Researcher: The target is probable cystatin-15 from Bovinae: MFWKLPLLLGLLALGPHVCSWMFEDIGKTGQEFSMCVEFAIHHFNEHQPDENAYKLLWVRRSQHKKFSLTYLMDLHLGRTICKKHDEDIDNCPLQEGPEGKKVNCTFIVDSRPLYTKFTLLNSTCQQI

The starting binder is a nanobody, numbered sequentially along its chain: EVQLVESGGGLVQAGGSLRLSCVASGIITDYSLLAWYRQPPGNERDWVATILGKSTLYADSVKGRFTVSRDNAKNTLYLQMNSLEPEDTATYYCWDYFRKIWGQGTLVTVSS

Modeller: Every structure and every effect on binding here is a computed prediction, not a measurement.

Researcher: How does Y97->W, in the binder's CDR3, look for binding?

Modeller: Poor; predicted binding deteriorates, so the starting design remains the incumbent. Tyrosine lies against T116 and K117 on a target strand. Tryptophan keeps those contacts and adds a hydrogen bond to the backbone of T116, so the contacts alone don't explain the loss.

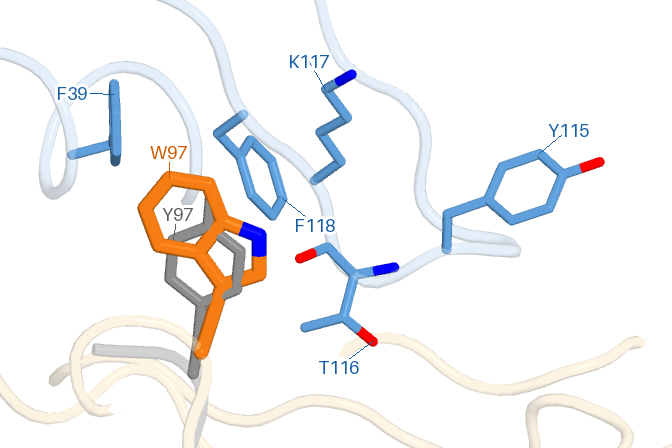
Y97->W, with the old side chain gray, the new one orange, and target residues F39, Y115, T116, K117 and F118 blue. Only one of the repeated predictions is pictured each time, with dashes for its possible hydrogen bonds; a bond that most other predictions lack is treated as absent in the text.

Researcher: Would L52->F, in CDR2, hurt the binder's modelled grip?

Modeller: No, it is predicted to improve it, and this variant becomes the incumbent. Leucine rests against M35, E38 and F39 on a target helix, and phenylalanine reaches the target's H42 as well. The larger, flat ring probably covers this partly hydrophobic helix face more fully.

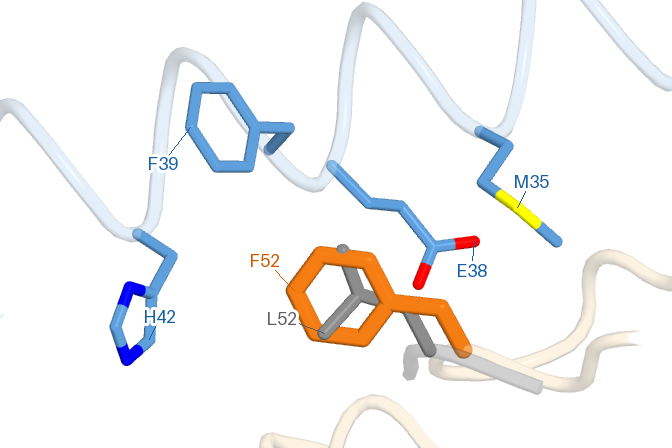
L52->F beside target residues M35, E38, F39 and H42.

Researcher: Is predicted binding diminished by T56->F, also in CDR2?

Modeller: No, it is computed to be about the same, so T56 stays. Threonine only grazes the target's Q31 and M35. Phenylalanine hydrogen-bonds to Q31 through its own backbone, an interaction that makes no direct use of the ring.

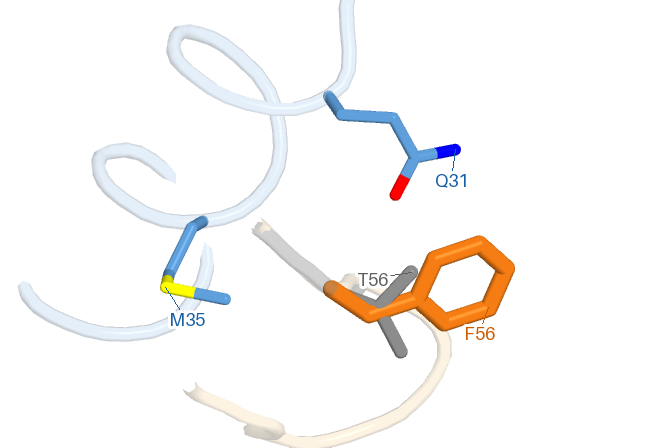
T56->F with target residues Q31 and M35.

Researcher: True or false: A35->S, in CDR1, makes the nanobody a weaker binder in the prediction.

Modeller: False; its predicted binding barely shifts, and alanine is kept. Alanine sits against the target's T116, whereas serine hydrogen-bonds to it. A new hydroxyl must give up water to bond at an interface, which may make this an even trade.

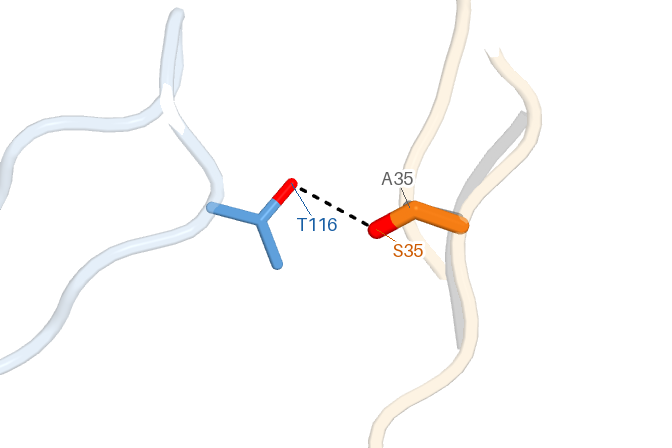
A35->S next to target residue T116.

Researcher: Verdict on F52->Y in the binder?

Modeller: Detrimental to predicted binding, so F52 stays. Either ring meets the target's M35, E38, F39 and H42, and the variant adds a contact between binder L33 and target T116. No lost contact accounts for the result, though the added hydroxyl may be poorly accommodated against the helix.

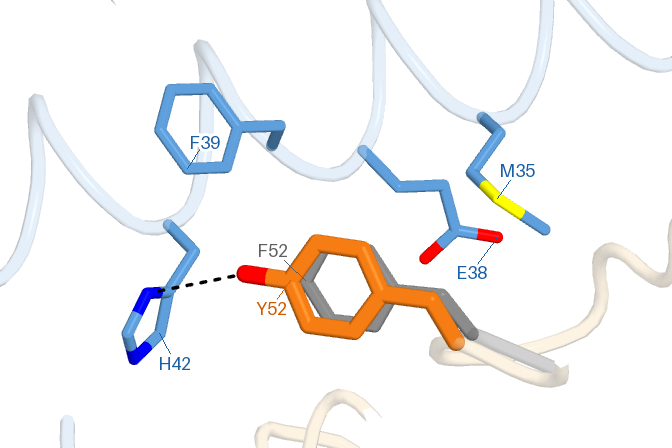
F52->Y beside target residues M35, E38, F39 and H42.

Researcher: Is the target expected to be bound less tightly after L57->S, in CDR2?

Modeller: Yes, far less tightly by prediction, and the incumbent stands. Leucine nestles among the target's Q31, E32, M35 and P113. With serine, the binder cannot be placed reliably, so there are no new contacts to interpret. A small polar group presumably cannot replace leucine's nonpolar bulk.

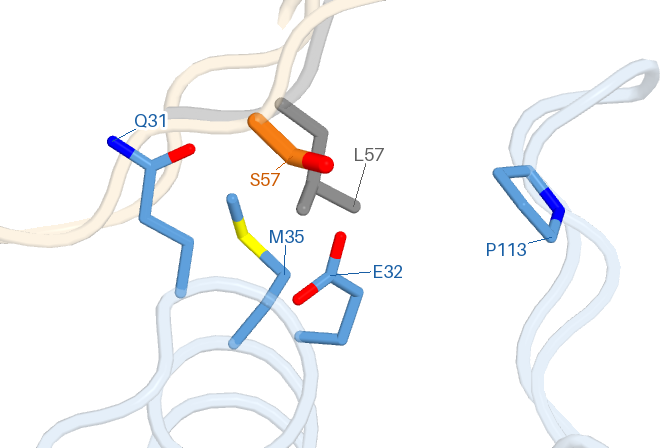
L57->S with target residues Q31, E32, M35 and P113.

Researcher: How does the CDR2 mutation I51->V look?

Modeller: Unremarkable, with predicted binding essentially unchanged, so I51 is retained. Both side chains merely brush the target's M35. Trimming a carbon from a residue so loosely involved seems to cost little.

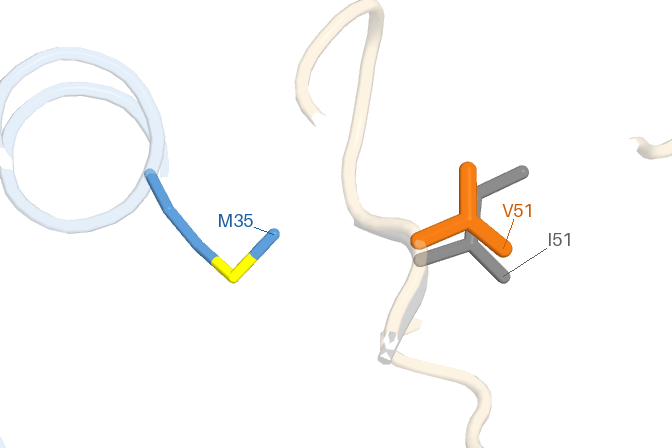
I51->V near target residue M35.

Researcher: Would T50->P, in CDR2, hurt the modelled grip on the target?

Modeller: Yes, it is predicted to weaken binding greatly, and T50 stays. Threonine leans on the target's M35, while the proline variant yields no trustworthy arrangement of the complex. Proline removes a backbone hydrogen-bond donor and restricts the chain's shape, so it may distort the start of CDR2.

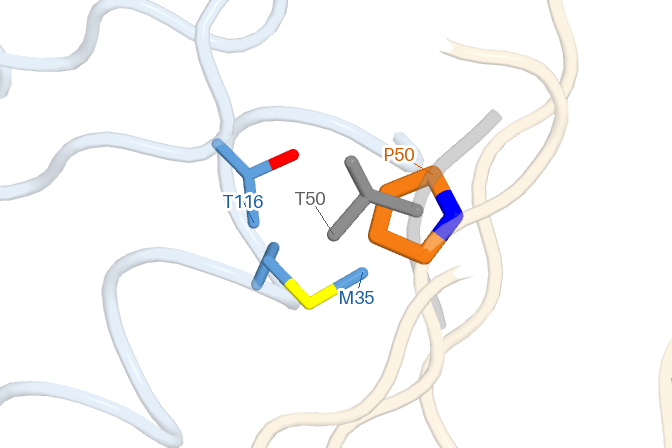
T50->P with target residues M35 and T116.

Researcher: Is computed binding diminished in the binder's L57->K variant?

Modeller: Yes, the prediction is sharply diminished binding, so leucine remains. Its contacts with the target's Q31, E32, M35 and P113 give way to a complex too uncertain to describe. Although E32 could in principle pair with lysine, a charge probably sits badly beside the nonpolar M35 and P113.

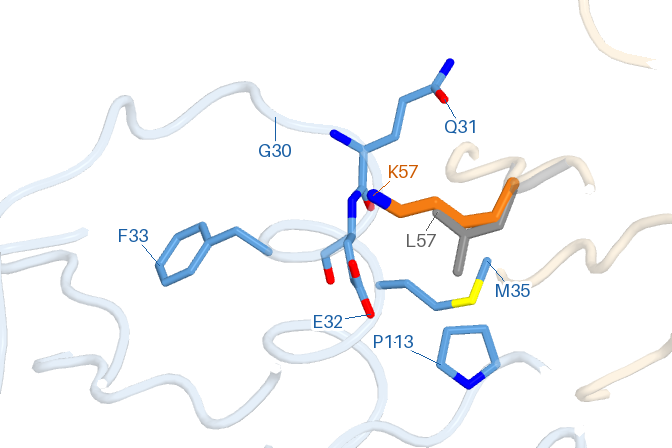
L57->K laid onto the earlier design's pose, with target residues including Q31, E32, M35 and P113.

Researcher: True or false: D30->R, in CDR1, weakens predicted binding.

Modeller: False; the variant is predicted to bind more strongly and becomes the incumbent, carrying F52 with it. Aspartate sits near the target's D88, a like charge. Arginine instead forms salt bridges with the target's E38 and D90, and binder Y31 gains a hydrogen bond to the backbone of target D86. Reversing the charge plausibly turns repulsion into attraction at this acidic patch.

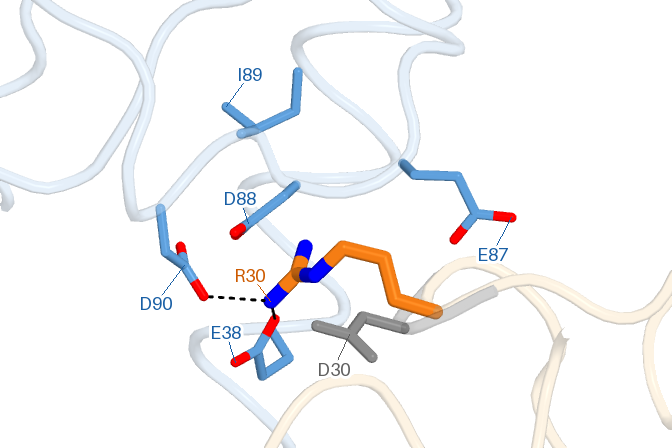
D30->R with target residues E38, E87, D88, I89 and D90.

Researcher: Verdict on T50->V in the binder?

Modeller: Detrimental in the prediction, so threonine is kept. Valine is similar in shape and still touches the target's M35. The losses lie elsewhere: binder Y31 parts from target H85 and D86, and framework Y37 loses its hydrogen bond to the backbone of target L114. That suggests a shift in how this particular design sits.

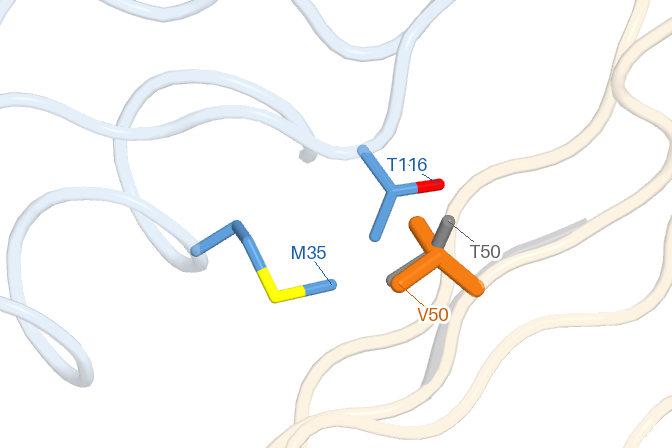
T50->V with target residues M35 and T116.

Researcher: Should we expect the target to be held less tightly after the binder's R30->K?

Modeller: No, about equally tightly as modelled, and R30 stays. Arginine bridges to the target's E38 and D90, while lysine keeps only the bridge to D90. Binder Y31 again lets go of target H85 and D86, so that loss need not be costly by itself. Positive charge at binder position 30 seems to matter more than which side chain supplies it.

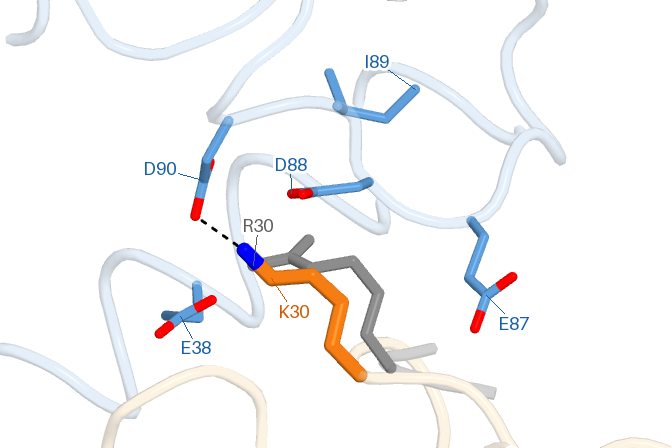
R30->K with target residues E38, E87, D88, I89 and D90.

Researcher: How does T56->W, in CDR2, look for binding?

Modeller: Predicted binding is about level, leaving the incumbent in place. Where threonine skims the target's Q31 and M35, tryptophan lies against Q31 and hydrogen-bonds to it through its own backbone. Meanwhile, binder Y31 loses contacts with target H42, H85 and D86. These changes may cancel, or may simply matter little.

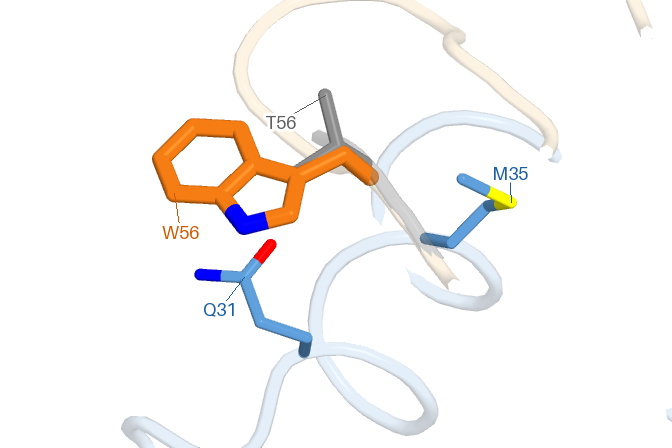
T56->W with target residues Q31 and M35.

Researcher: Would Y97->K, in CDR3, hurt the binder's computed grip?

Modeller: No, it is predicted to improve it greatly, and K97 joins R30 and F52 in the incumbent. Lysine preserves tyrosine's contacts with the target's T116 and K117, but hydrogen-bonds to the backbone of target Y115 instead of F118. Among other shifts, the backbone of binder R30 bonds to target E87, binder L33 reaches target T116, and binder Y37 moves its packing from target T116 to L114.

A slim, flexible chain may let the binder settle along this strand better than a bulky ring does. No salt bridge appears at K97, so the gain cannot simply be credited to charge.

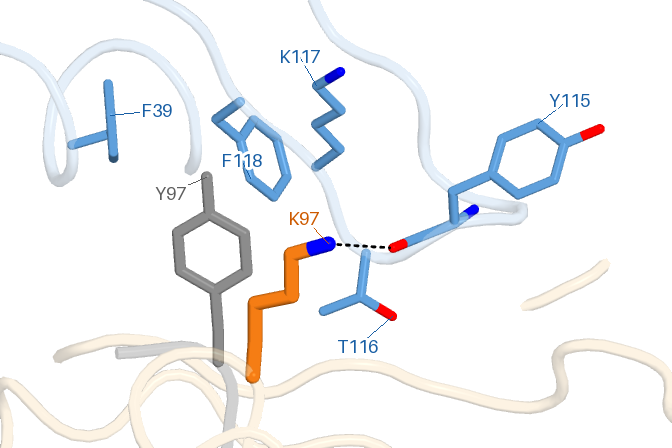
Y97->K with target residues F39, Y115, T116, K117 and F118.

Researcher: Is modelled binding diminished by the binder's L57->A?

Modeller: Yes, it is predicted to fall, so L57 stays. Leucine engages the target's Q31, E32, M35 and P113, but alanine hardly reaches Q31 and M35. Binder Y58 picks up a contact with Q31, while the salt bridge from binder K54 to target D90 disappears. Alanine is nonpolar but probably too short to fill the space.

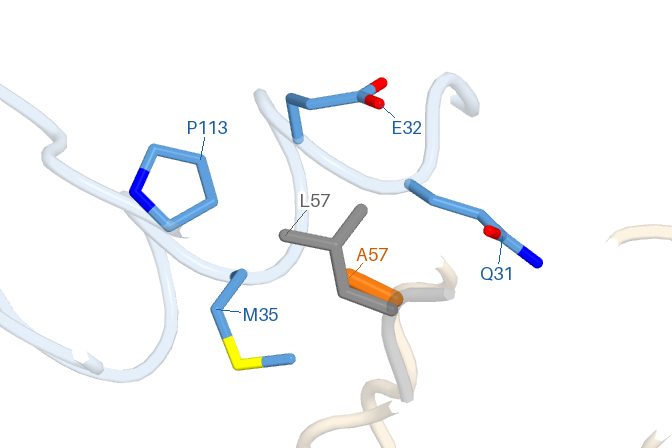
L57->A with target residues Q31, E32, M35 and P113.

Researcher: True or false: F52->N makes the nanobody a weaker binder in the prediction.

Modeller: True; it is predicted to be much weaker, and phenylalanine is retained. The ring spans the target's M35, E38, F39 and H42, whereas asparagine leaves the binder without a dependable placement. A short polar amide is likely a poor substitute for that broad hydrophobic surface.

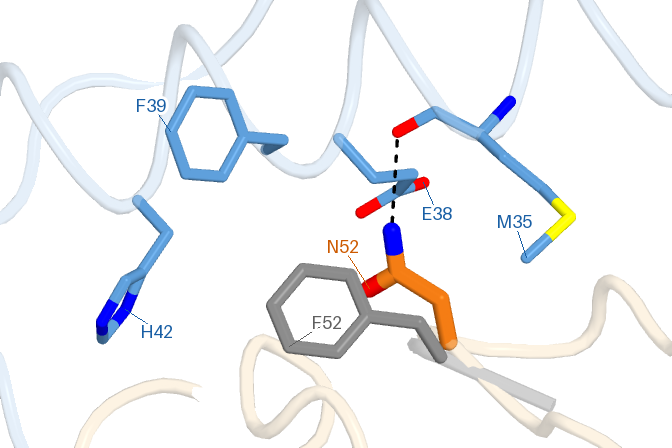
F52->N beside target residues M35, E38, F39 and H42.

Researcher: Verdict on T50->V, now that the binder carries K97?

Modeller: Neutral by prediction, so T50 stays. Either residue touches the target's M35. Binder S55 gains hydrogen bonding to target E38, and binder R30 loses its backbone bond to target E87. The same mutation was unfavorable before, so its effect appears to depend on the rest of the design.

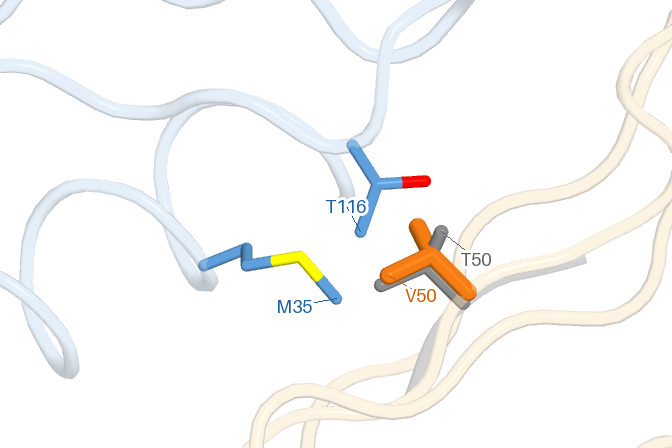
T50->V with target residues M35 and T116.

Researcher: Is the target expected to be bound less tightly after the binder's F52->P?

Modeller: Yes, far less tightly as computed, and the incumbent is unchanged. Phenylalanine covers the target helix at M35, E38, F39 and H42, but with proline no credible binding geometry emerges. Losing the ring and constraining the CDR2 backbone could both contribute.

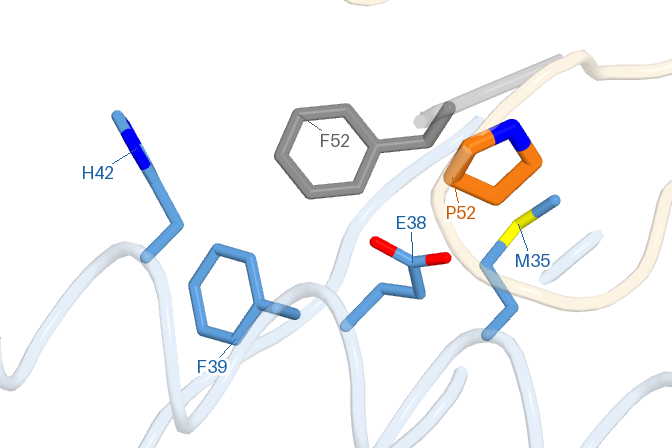
F52->P laid onto the earlier design's pose, with target residues M35, E38, F39 and H42.

Researcher: How does Y31->R, in CDR1, look for binding?

Modeller: Unremarkable; predicted binding holds steady, and Y31 is kept. Tyrosine rests on the target's H42, while arginine turns to a target loop, touching H85 and hydrogen-bonding to the backbones of H85 and D86. Binder F98 takes up contact with H42, but binder R30 loses its salt bridge to target E38 and its backbone bond to E87. The exchange appears roughly even.

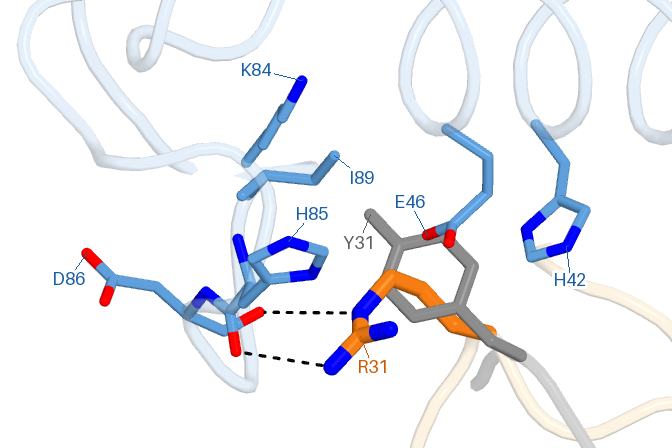
Y31->R with target residues H42, E46, K84, H85, D86 and I89.

Researcher: Which design comes out best overall?

Modeller: The one carrying D30->R, L52->F and Y97->K, which is predicted to bind far better than the start and has a confidently modelled interface: EVQLVESGGGLVQAGGSLRLSCVASGIITRYSLLAWYRQPPGNERDWVATIFGKSTLYADSVKGRFTVSRDNAKNTLYLQMNSLEPEDTATYYCWDKFRKIWGQGTLVTVSS

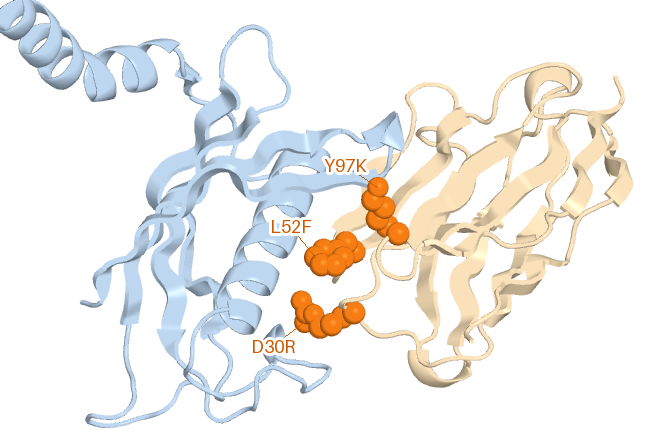
The whole final complex, with the target pale blue, the binder pale orange, and side chains that differ from the start as orange spheres.

Researcher: What does this target want from a binder?

Modeller: Against the target helix around M35, the predictions favor substantial nonpolar side chains: phenylalanine at binder position 52 and leucine at 57. Facing the target's acidic E38 and D90, they favor arginine or lysine at binder position 30, with binder K54 also pairing with D90. Beside the target's Y115 to K117, they favor lysine over tyrosine or tryptophan at binder position 97.

The binder's L33, Y37, W47 and W95 also line the target from P113 to F118 in the modelled complex, though no variant tests them. Binder positions 31, 35, 51 and 56 tolerate the mutations tried without benefiting, even when new hydrogen bonds appear.

The predictions argue against proline at binder position 50 or 52, tyrosine or asparagine at 52, a small side chain or lysine at 57, and aspartate at 30. Valine at 50 is neutral at best, so they favor leaving threonine there.